User: The target is O-methyltransferase YrrM.

Target sequence: MIFNKADKVLREIEKAAEAQNKPGNVALPIIGREKGTVLENIIKEAKPDAVLEIGTLVGYSAILMAKNMKKGKIVTIEFNSRNFEAAKLNIERAGFRDKIEVMNGDALKIVPNLEDEFDMVFIDAEKKDYFKYLKAAEPKTTKNATVVADNAKRFANDMKDFLDYVRNSGNYRSELRDFGADGVEVSRRIR

Starting antibody Fv, each chain numbered sequentially: VH: EVKLEESGGGLVQPGGSLKLSCAASGFTSGYYGLSWVRQTPDKRLELVAATNDYKDDKYYPDSVKGRFTISRDRAKNTLYLQMSSLKSEDTAMYYCTRLESSHREPYPYWGQGTLVTVSA VL: DIVMTQSQKFMSTSVGDRVTVTCKASQNVFNNVAWYQQKPGQSPKGLIYSASYRFSGVPDRFIGSGSGTDFTLTISNVQSGDLAEYFCQQLYSQPFTFGAGTKLELK

Computed backbone of the complex, before any changes:
Amino acid sequence: MIFNKADKVLREIEKAAEAQNKPGNVALPIIGREKGTVLENIIKEAKPDAVLEIGTLVGYSAILMAKNMKKGKIVTIEFNSRNFEAAKLNIERAGFRDKIEVMNGDALKIVPNLEDEFDMVFIDAEKKDYFKYLKAAEPKTTKNATVVADNAKRFANDMKDFLDYVRNSGNYRSELRDFGADGVEVSRRIR
Amino acid sequence: EVKLEESGGGLVQPGGSLKLSCAASGFTSGYYGLSWVRQTPDKRLELVAATNDYKDDKYYPDSVKGRFTISRDRAKNTLYLQMSSLKSEDTAMYYCTRLESSHREPYPYWGQGTLVTVSA
Amino acid sequence: DIVMTQSQKFMSTSVGDRVTVTCKASQNVFNNVAWYQQKPGQSPKGLIYSASYRFSGVPDRFIGSGSGTDFTLTISNVQSGDLAEYFCQQLYSQPFTFGAGTKLELK
């Protein structure tokens, strides 16, 4: 049994999602254990010092990333005020209040006003807006920054402009990490 | 902007079959709850089939289990209700519903309904 | 199945009044209750979710409250456009059942 505060909070969030995800109900669409392992490996490979996350939901992915970072910080943005409040509570309970800053609002309005520079961007919000999120975040990224996009297989049709840009523009070296039911696009900035 | 539009209702004899359709347009990508709800002539509302767009779990109450089948065509963004072995008790206005979370708050969308009349 | 009981089928009111529509669940549903308004000839429209939160565009004179088994929808300063039928629904356990409705009538 793992005694880490973060692991306990992650398990509680997973149980809540399972209870909510019934036929006819809205999901609590956390990344989960399977996709979470993919995200953990990406963090271990890239070793980011400053992560921007667009789409906090209830804080599951932010906590998972923070758990796997020796140092550095995460700035995460959630549009929904109810999810924002849940994320604040979960992040505090996980022991990451000083490592994760959660902001409530429209990422397209917040990101241009951020003063931080990020070596990783994780996009997991409105799928049709992924390209807009990337363009807003690009001036805030370092050279060689890693862009990670969730749902790149399941919602590929909704994010066609984003996928075309990271795969074909010459600004990124991009690959899909396919794990069957879905995939995560991992794009390393080269320009 | 967002719209749910049912079709396929009509007059059918007991024992007959109908397939209802619900075309969705203007919805963003998300993790929706999908349902068919009927309103009988006495105005009572009853869920008769439910599923999700994010997983294939399905639910049917005992009153229609084995007779009704919910399905969807993701490419056409269309939800279906196949009804068979219809009874006079199935006479109702049939609504498709979608429970959305992508706009930060759960929001139930209802179509206009399509009338099913089961009569000899 | 969880039974949702709206004990009053009809309620008479006047413009400007305050009315309270009640809904009782046969077992604990926590805060998993929604309220709907249905005007004549229209489909139902969402008013309240999670017992007490208004959907976007719903006037603040519509107030949901309650938890567990006892829920209310209060309409303050009733308008003529509020003369409709009101339904509660539990979203805790399938089947997601509805109350039988309460019709608000002008007196």

Advisor: All structures and binding effects here are computed predictions, not measurements.

User: The first step combines heavy-chain G33S/T51D/Y59K with light-chain Y92F. G33 grazes target G24 and N25, Y59 rests on target P23, and the T51 and Y92 backbones hydrogen-bond to target G24 and K22. What happens to binding?

Advisor: Predicted binding becomes much weaker, with no reliable pose. Adding charges beside this target loop may be costly, but no replacement is isolated. The starting design remains the template.

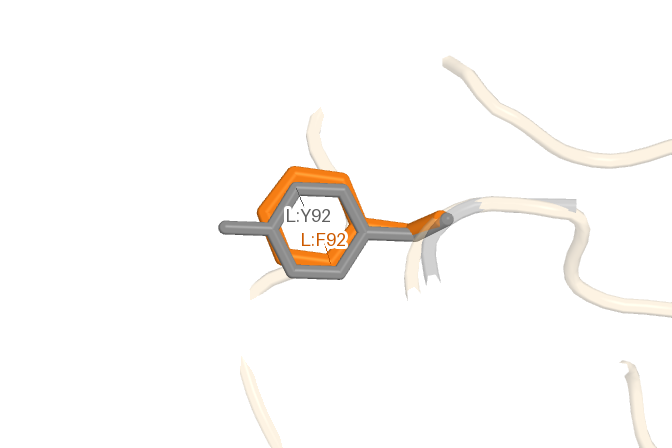
Light-chain Y92F on the template's pose, old side chain gray and new orange, with no target residue (blue in close-ups) near enough to draw. These views use one predicted model apiece and draw its polar contacts as dashes; the text counts only contacts that most of the models share.

User: What is the net effect of heavy-chain N52S/K58Y/S101R/R104E? N52 hydrogen-bonds to the target's K22 and G24 backbone, K58 brushes target P23, S101 touches target V26, and R104 meets target F79 and N80.

Advisor: A predicted net loss. The pose is uncertain, so contacts cannot explain it.

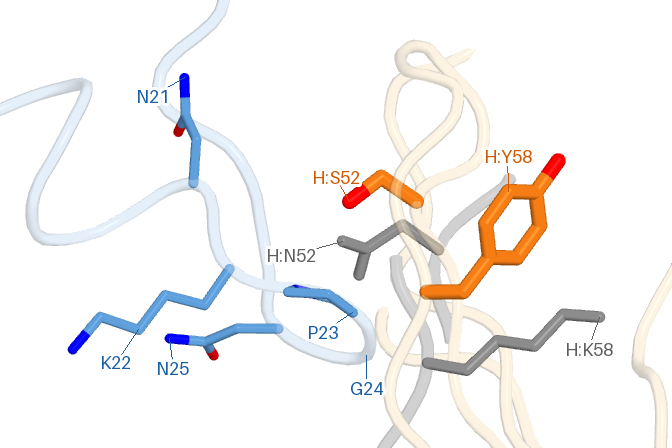
Heavy-chain N52S/K58Y beside target N21 to N25.

User: How would heavy-chain S29G/Y54E/R104Y change engagement? S29 hydrogen-bonds to target D158, Y54 lies against target N21 and A27, and R104 against target F79.

Advisor: It greatly weakens modelled engagement. No dependable pose emerges on this template to show why.

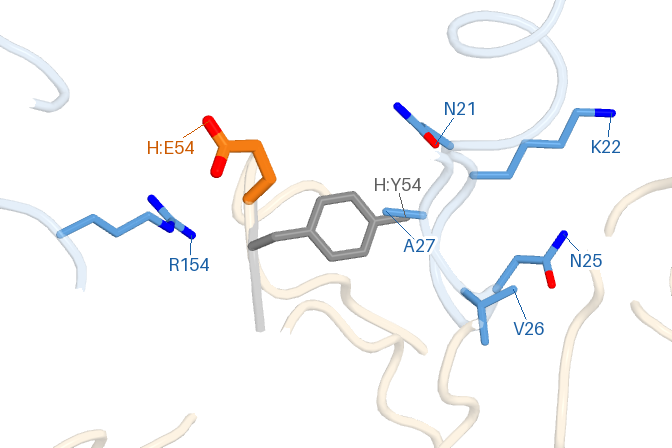
Heavy-chain Y54E on the template's pose, near target N21, A27 and R154.

User: Where does heavy-chain F27L/G33L/K55I land? F27 grazes target K128, G33 skims target G24 and N25, and K55 hydrogen-bonds to the target's N21 backbone.

Advisor: Far below the template in predicted binding, without a settled pose. Isoleucine cannot make lysine's hydrogen bond, and both G33 replacements so far add bulk where room may be scarce.

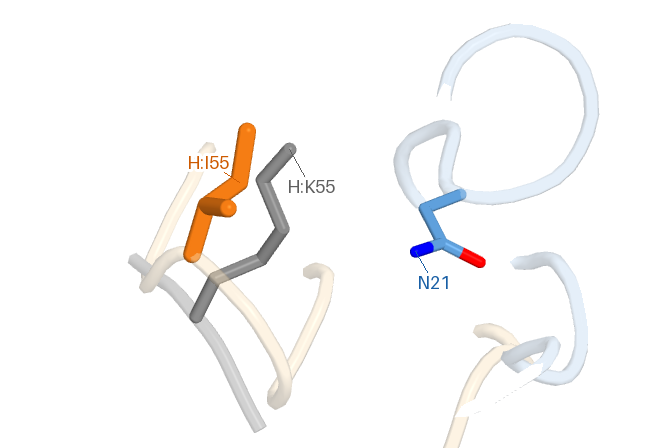
Heavy-chain K55I on the template's pose, beside target N21.

User: Does heavy-chain N52R with light-chain S50T bring about stronger predicted binding? N52 holds the target's K22 and G24 backbone, and S50 hydrogen-bonds to target R82.

Advisor: No, predicted binding weakens sharply. Both side chains grow, but the pose is too uncertain to implicate either.

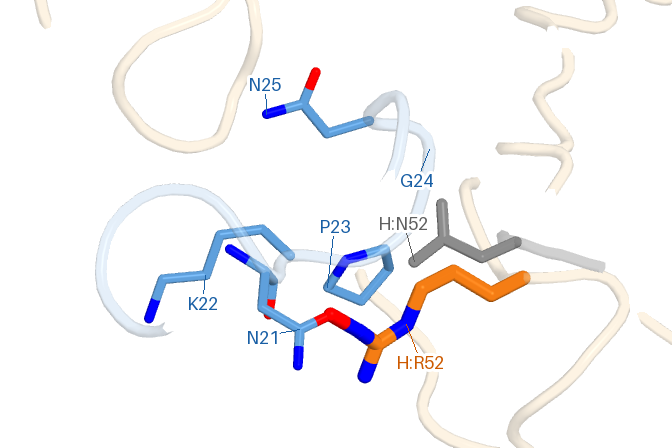
Heavy-chain N52R beside target N21 to N25.

User: What follows from heavy-chain T28N with light-chain Y53N? T28 brushes target E126 and K128, and Y53 lies against target R82.

Advisor: Binding is predicted to weaken. N28 touches target E126 and N53 hydrogen-bonds to target R82, while heavy-chain K55 loses its bond to target N21. An aromatic face may suit arginine's flat, charged end better than a small amide does.

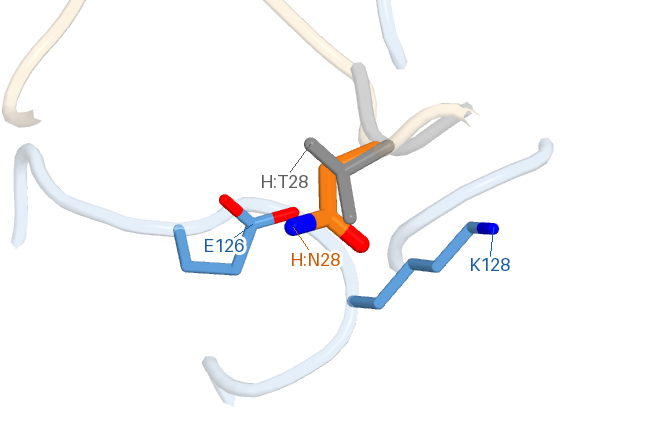
Heavy-chain T28N near target E126 and K128.

User: What is the net effect of heavy-chain N52S/L99D with light-chain L91I? N52 bonds to the target backbone around P23, L99 touches target N25 and V26, and L91 grazes target N25.

Advisor: A predicted net gain, making this the template. S52 keeps only its target P23 contact, D99 touches target V26, and I91 sits closer against target N25. Heavy-chain S29 gains hydrogen bonds to target E126, perhaps offsetting those lost at the loop. N52S also appeared in a losing combination, so its context seems to matter.

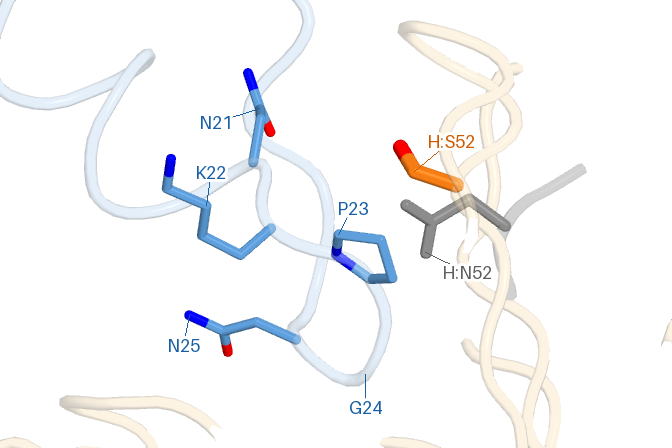
Heavy-chain N52S beside target N21 to N25.

User: How does heavy-chain Y54D with light-chain Q94S affect engagement? Y54 now touches target N21 and P29 and hydrogen-bonds to the target's I30 backbone. Q94 bonds to the target's P23 backbone.

Advisor: Modelled engagement weakens greatly, leaving no trustworthy pose. The shorter side chains may not reach those backbone partners.

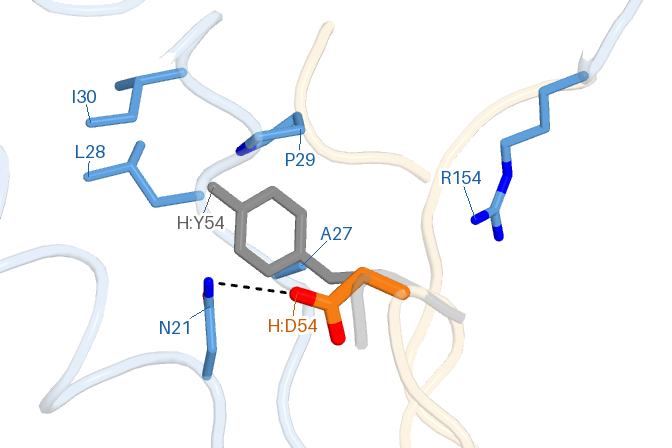
Heavy-chain Y54D near target N21, P29, I30 and R154.

User: Where does heavy-chain Y54F with light-chain R54G land? Y54 has those same contacts, and R54 has no steady target partner.

Advisor: Below the template, by prediction. F54 still touches target N21 and P29 but lacks the hydroxyl to bond with target I30. Heavy-chain H103 also loses hydrogen bonds to target E78 and D124. The hydroxyl may matter in this pose, though G54, still without target contact, could loosen its own loop.

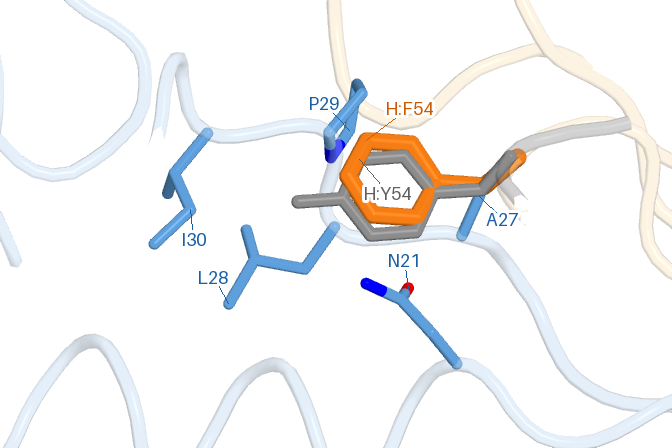
Heavy-chain Y54F near target N21, P29 and I30.

User: Does heavy-chain Y59L with light-chain Y53A strengthen modelled binding? These tyrosines rest on target P23 and R82, respectively.

Advisor: No, predicted binding falls steeply and the pose is unresolved. Aromatic rings stack well on proline and arginine, so losing both plausibly hurts.

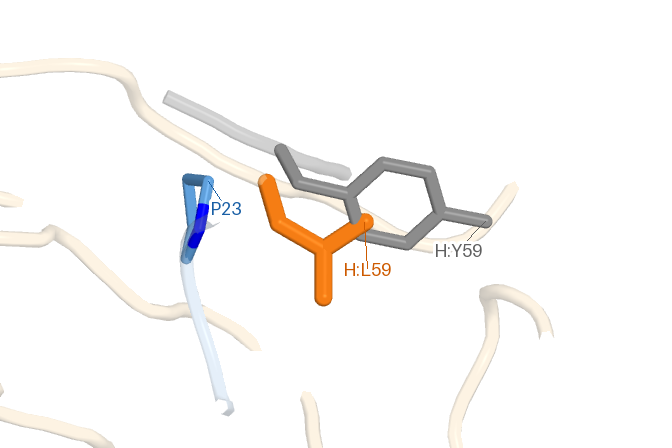
Heavy-chain Y59L beside target P23.

User: What does heavy-chain S52R/R104Y do to binding? S52 touches target P23, while R104 touches target F79 and bonds through its backbone to target N80.

Advisor: Predicted binding becomes stronger, and this becomes the template. The pose shifts: R52 runs along target N21 to P23, bonding to the N21 backbone. Y104 hydrogen-bonds to target Q20 and contacts target V26, L28, R82 and N83. Broader coverage may explain the gain. Both residues featured in earlier losses, so their value probably depends on their neighbours.

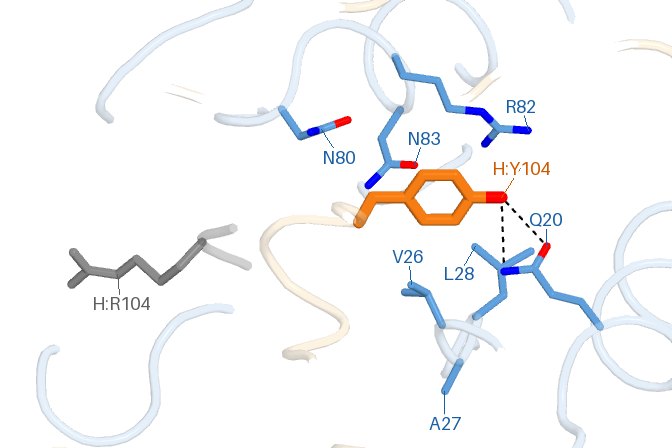
Heavy-chain R104Y, with the old binder laid onto the new pose, near target Q20, V26, L28, R82 and N83.

User: What is the net effect of heavy-chain S29G/Y54E/S102Q with light-chain I91L? S29 touches target F155 and bonds to target D158, Y54 touches target A27, S102 bonds to target E126, and I91 meets target N25.

Advisor: A net gain in predicted binding, giving a new template. G29 only grazes target D158, but E54 meets target R154, Q102 spans target A125 to K127, and the restored L91 adds a backbone hydrogen bond to target N25. Glutamate may complement that arginine's charge, though no replacement earns sole credit. S29G/Y54E/R104Y lost badly on the starting design, yet all three are now present.

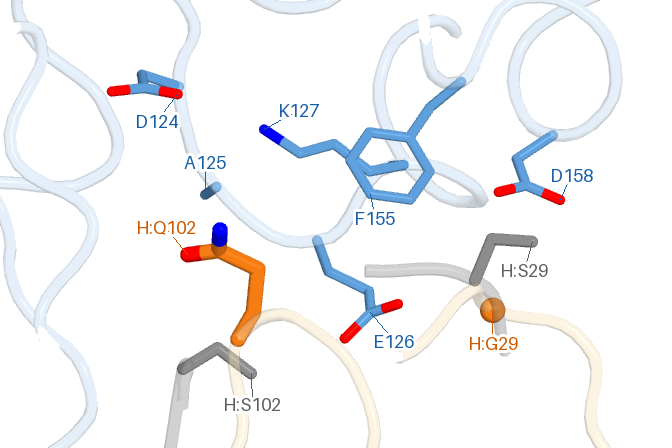
Heavy-chain S102Q/S29G near target D124 to K127, F155 and D158.

User: How would heavy-chain G29R/R52Q/E54N/Y107S alter engagement? G29 skims target D158, R52 bonds to the target's K22 and N25 backbone, E54 meets target R154, and Y107 bonds to the target's G24 backbone.

Advisor: It weakens predicted engagement severely, with no credible pose. Shorter side chains at 52 and 107 may miss the backbone, and N54 removes a complementary charge.

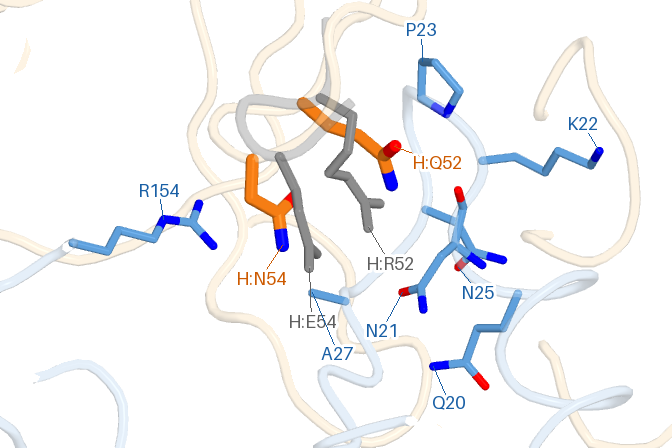
Heavy-chain R52Q/E54N on the template's pose, near target N21, K22, N25 and R154.

User: Where does heavy-chain T28I/E54D/E105D with light-chain S50D land? T28 brushes target K128 and D158, E54 touches target R154, E105 grazes target V26, and S50 meets target R82.

Advisor: Far below the template in the predictions, and the pose is unclear. Acids near arginines look attractive, so reach or fit may matter beyond charge.

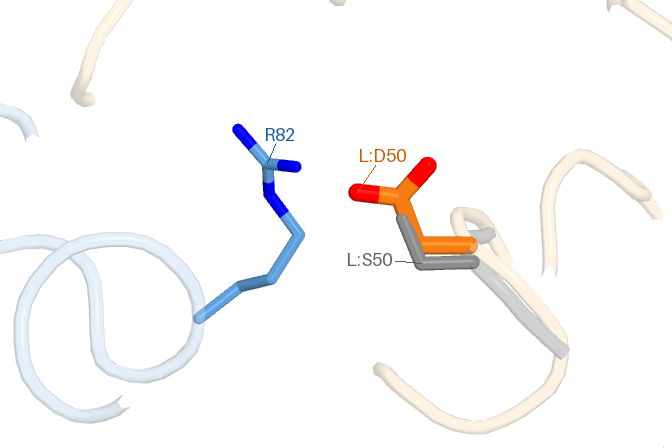
Light-chain S50D on the template's pose, beside target R82.

User: Is heavy-chain D57E/Y107D with light-chain Y49K/Y53F predicted to bind more strongly than the template? D57 touches target P23, Y107 bonds to target G24, Y49 bonds to target N80, and both light-chain tyrosines lie against target R82.

Advisor: No, computed binding is much weaker, with no firm pose. K49 could repel target R82, and D107 lacks tyrosine's hydrogen-bond donor.

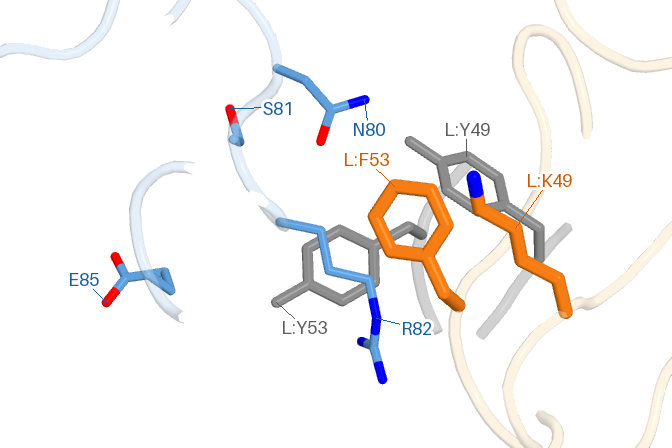
Light-chain Y53F/Y49K near target N80, S81, R82 and E85.

User: Which design is best overall?

Advisor: The step 12 template, carrying heavy-chain S29G/N52R/Y54E/L99D/S102Q/R104Y and the original light chain. It is predicted to bind far better than the start, with a confidently modelled interface.

Final sequence: VH: EVKLEESGGGLVQPGGSLKLSCAASGFTGGYYGLSWVRQTPDKRLELVAATRDEKDDKYYPDSVKGRFTISRDRAKNTLYLQMSSLKSEDTAMYYCTRDESQHYEPYPYWGQGTLVTVSA VL: DIVMTQSQKFMSTSVGDRVTVTCKASQNVFNNVAWYQQKPGQSPKGLIYSASYRFSGVPDRFIGSGSGTDFTLTISNVQSGDLAEYFCQQLYSQPFTFGAGTKLELK

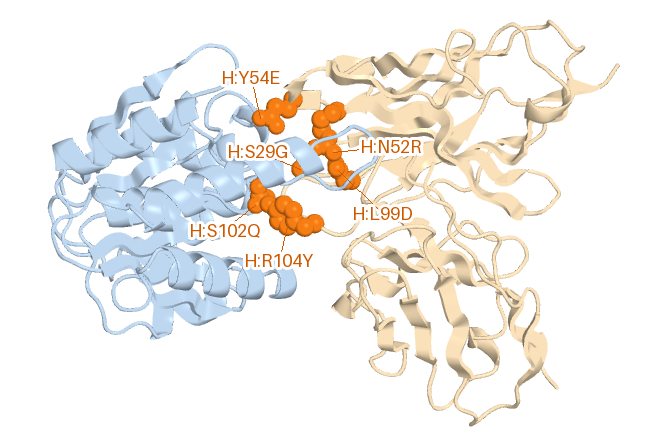
The final complex, target pale blue and binder pale orange, with side chains that differ from the start as orange spheres.

User: What does this target want from a binder?

Advisor: The predictions favor gripping the target's N21 to A27 loop through backbone hydrogen bonds, here from heavy-chain R52 and Y107 and light-chain L91 and Q94. Heavy-chain Y59 and light-chain F96 add aromatic cover.

Target R154 suits acids, namely heavy-chain E54 and the salt-bridging D53, while target R82 suits light-chain Y49 and Y53 beside a small S50. Heavy-chain Y104 ends up against target P29 and L57, and the longer, polar Q102 covers target A125 to K127.

The predictions discourage enlarging heavy-chain G33, removing the rings at target P23 and R82, and shortening the side chains that bond to the loop in the final pose. These lessons come from combined replacements, and the same residue can lose on one template and gain on another.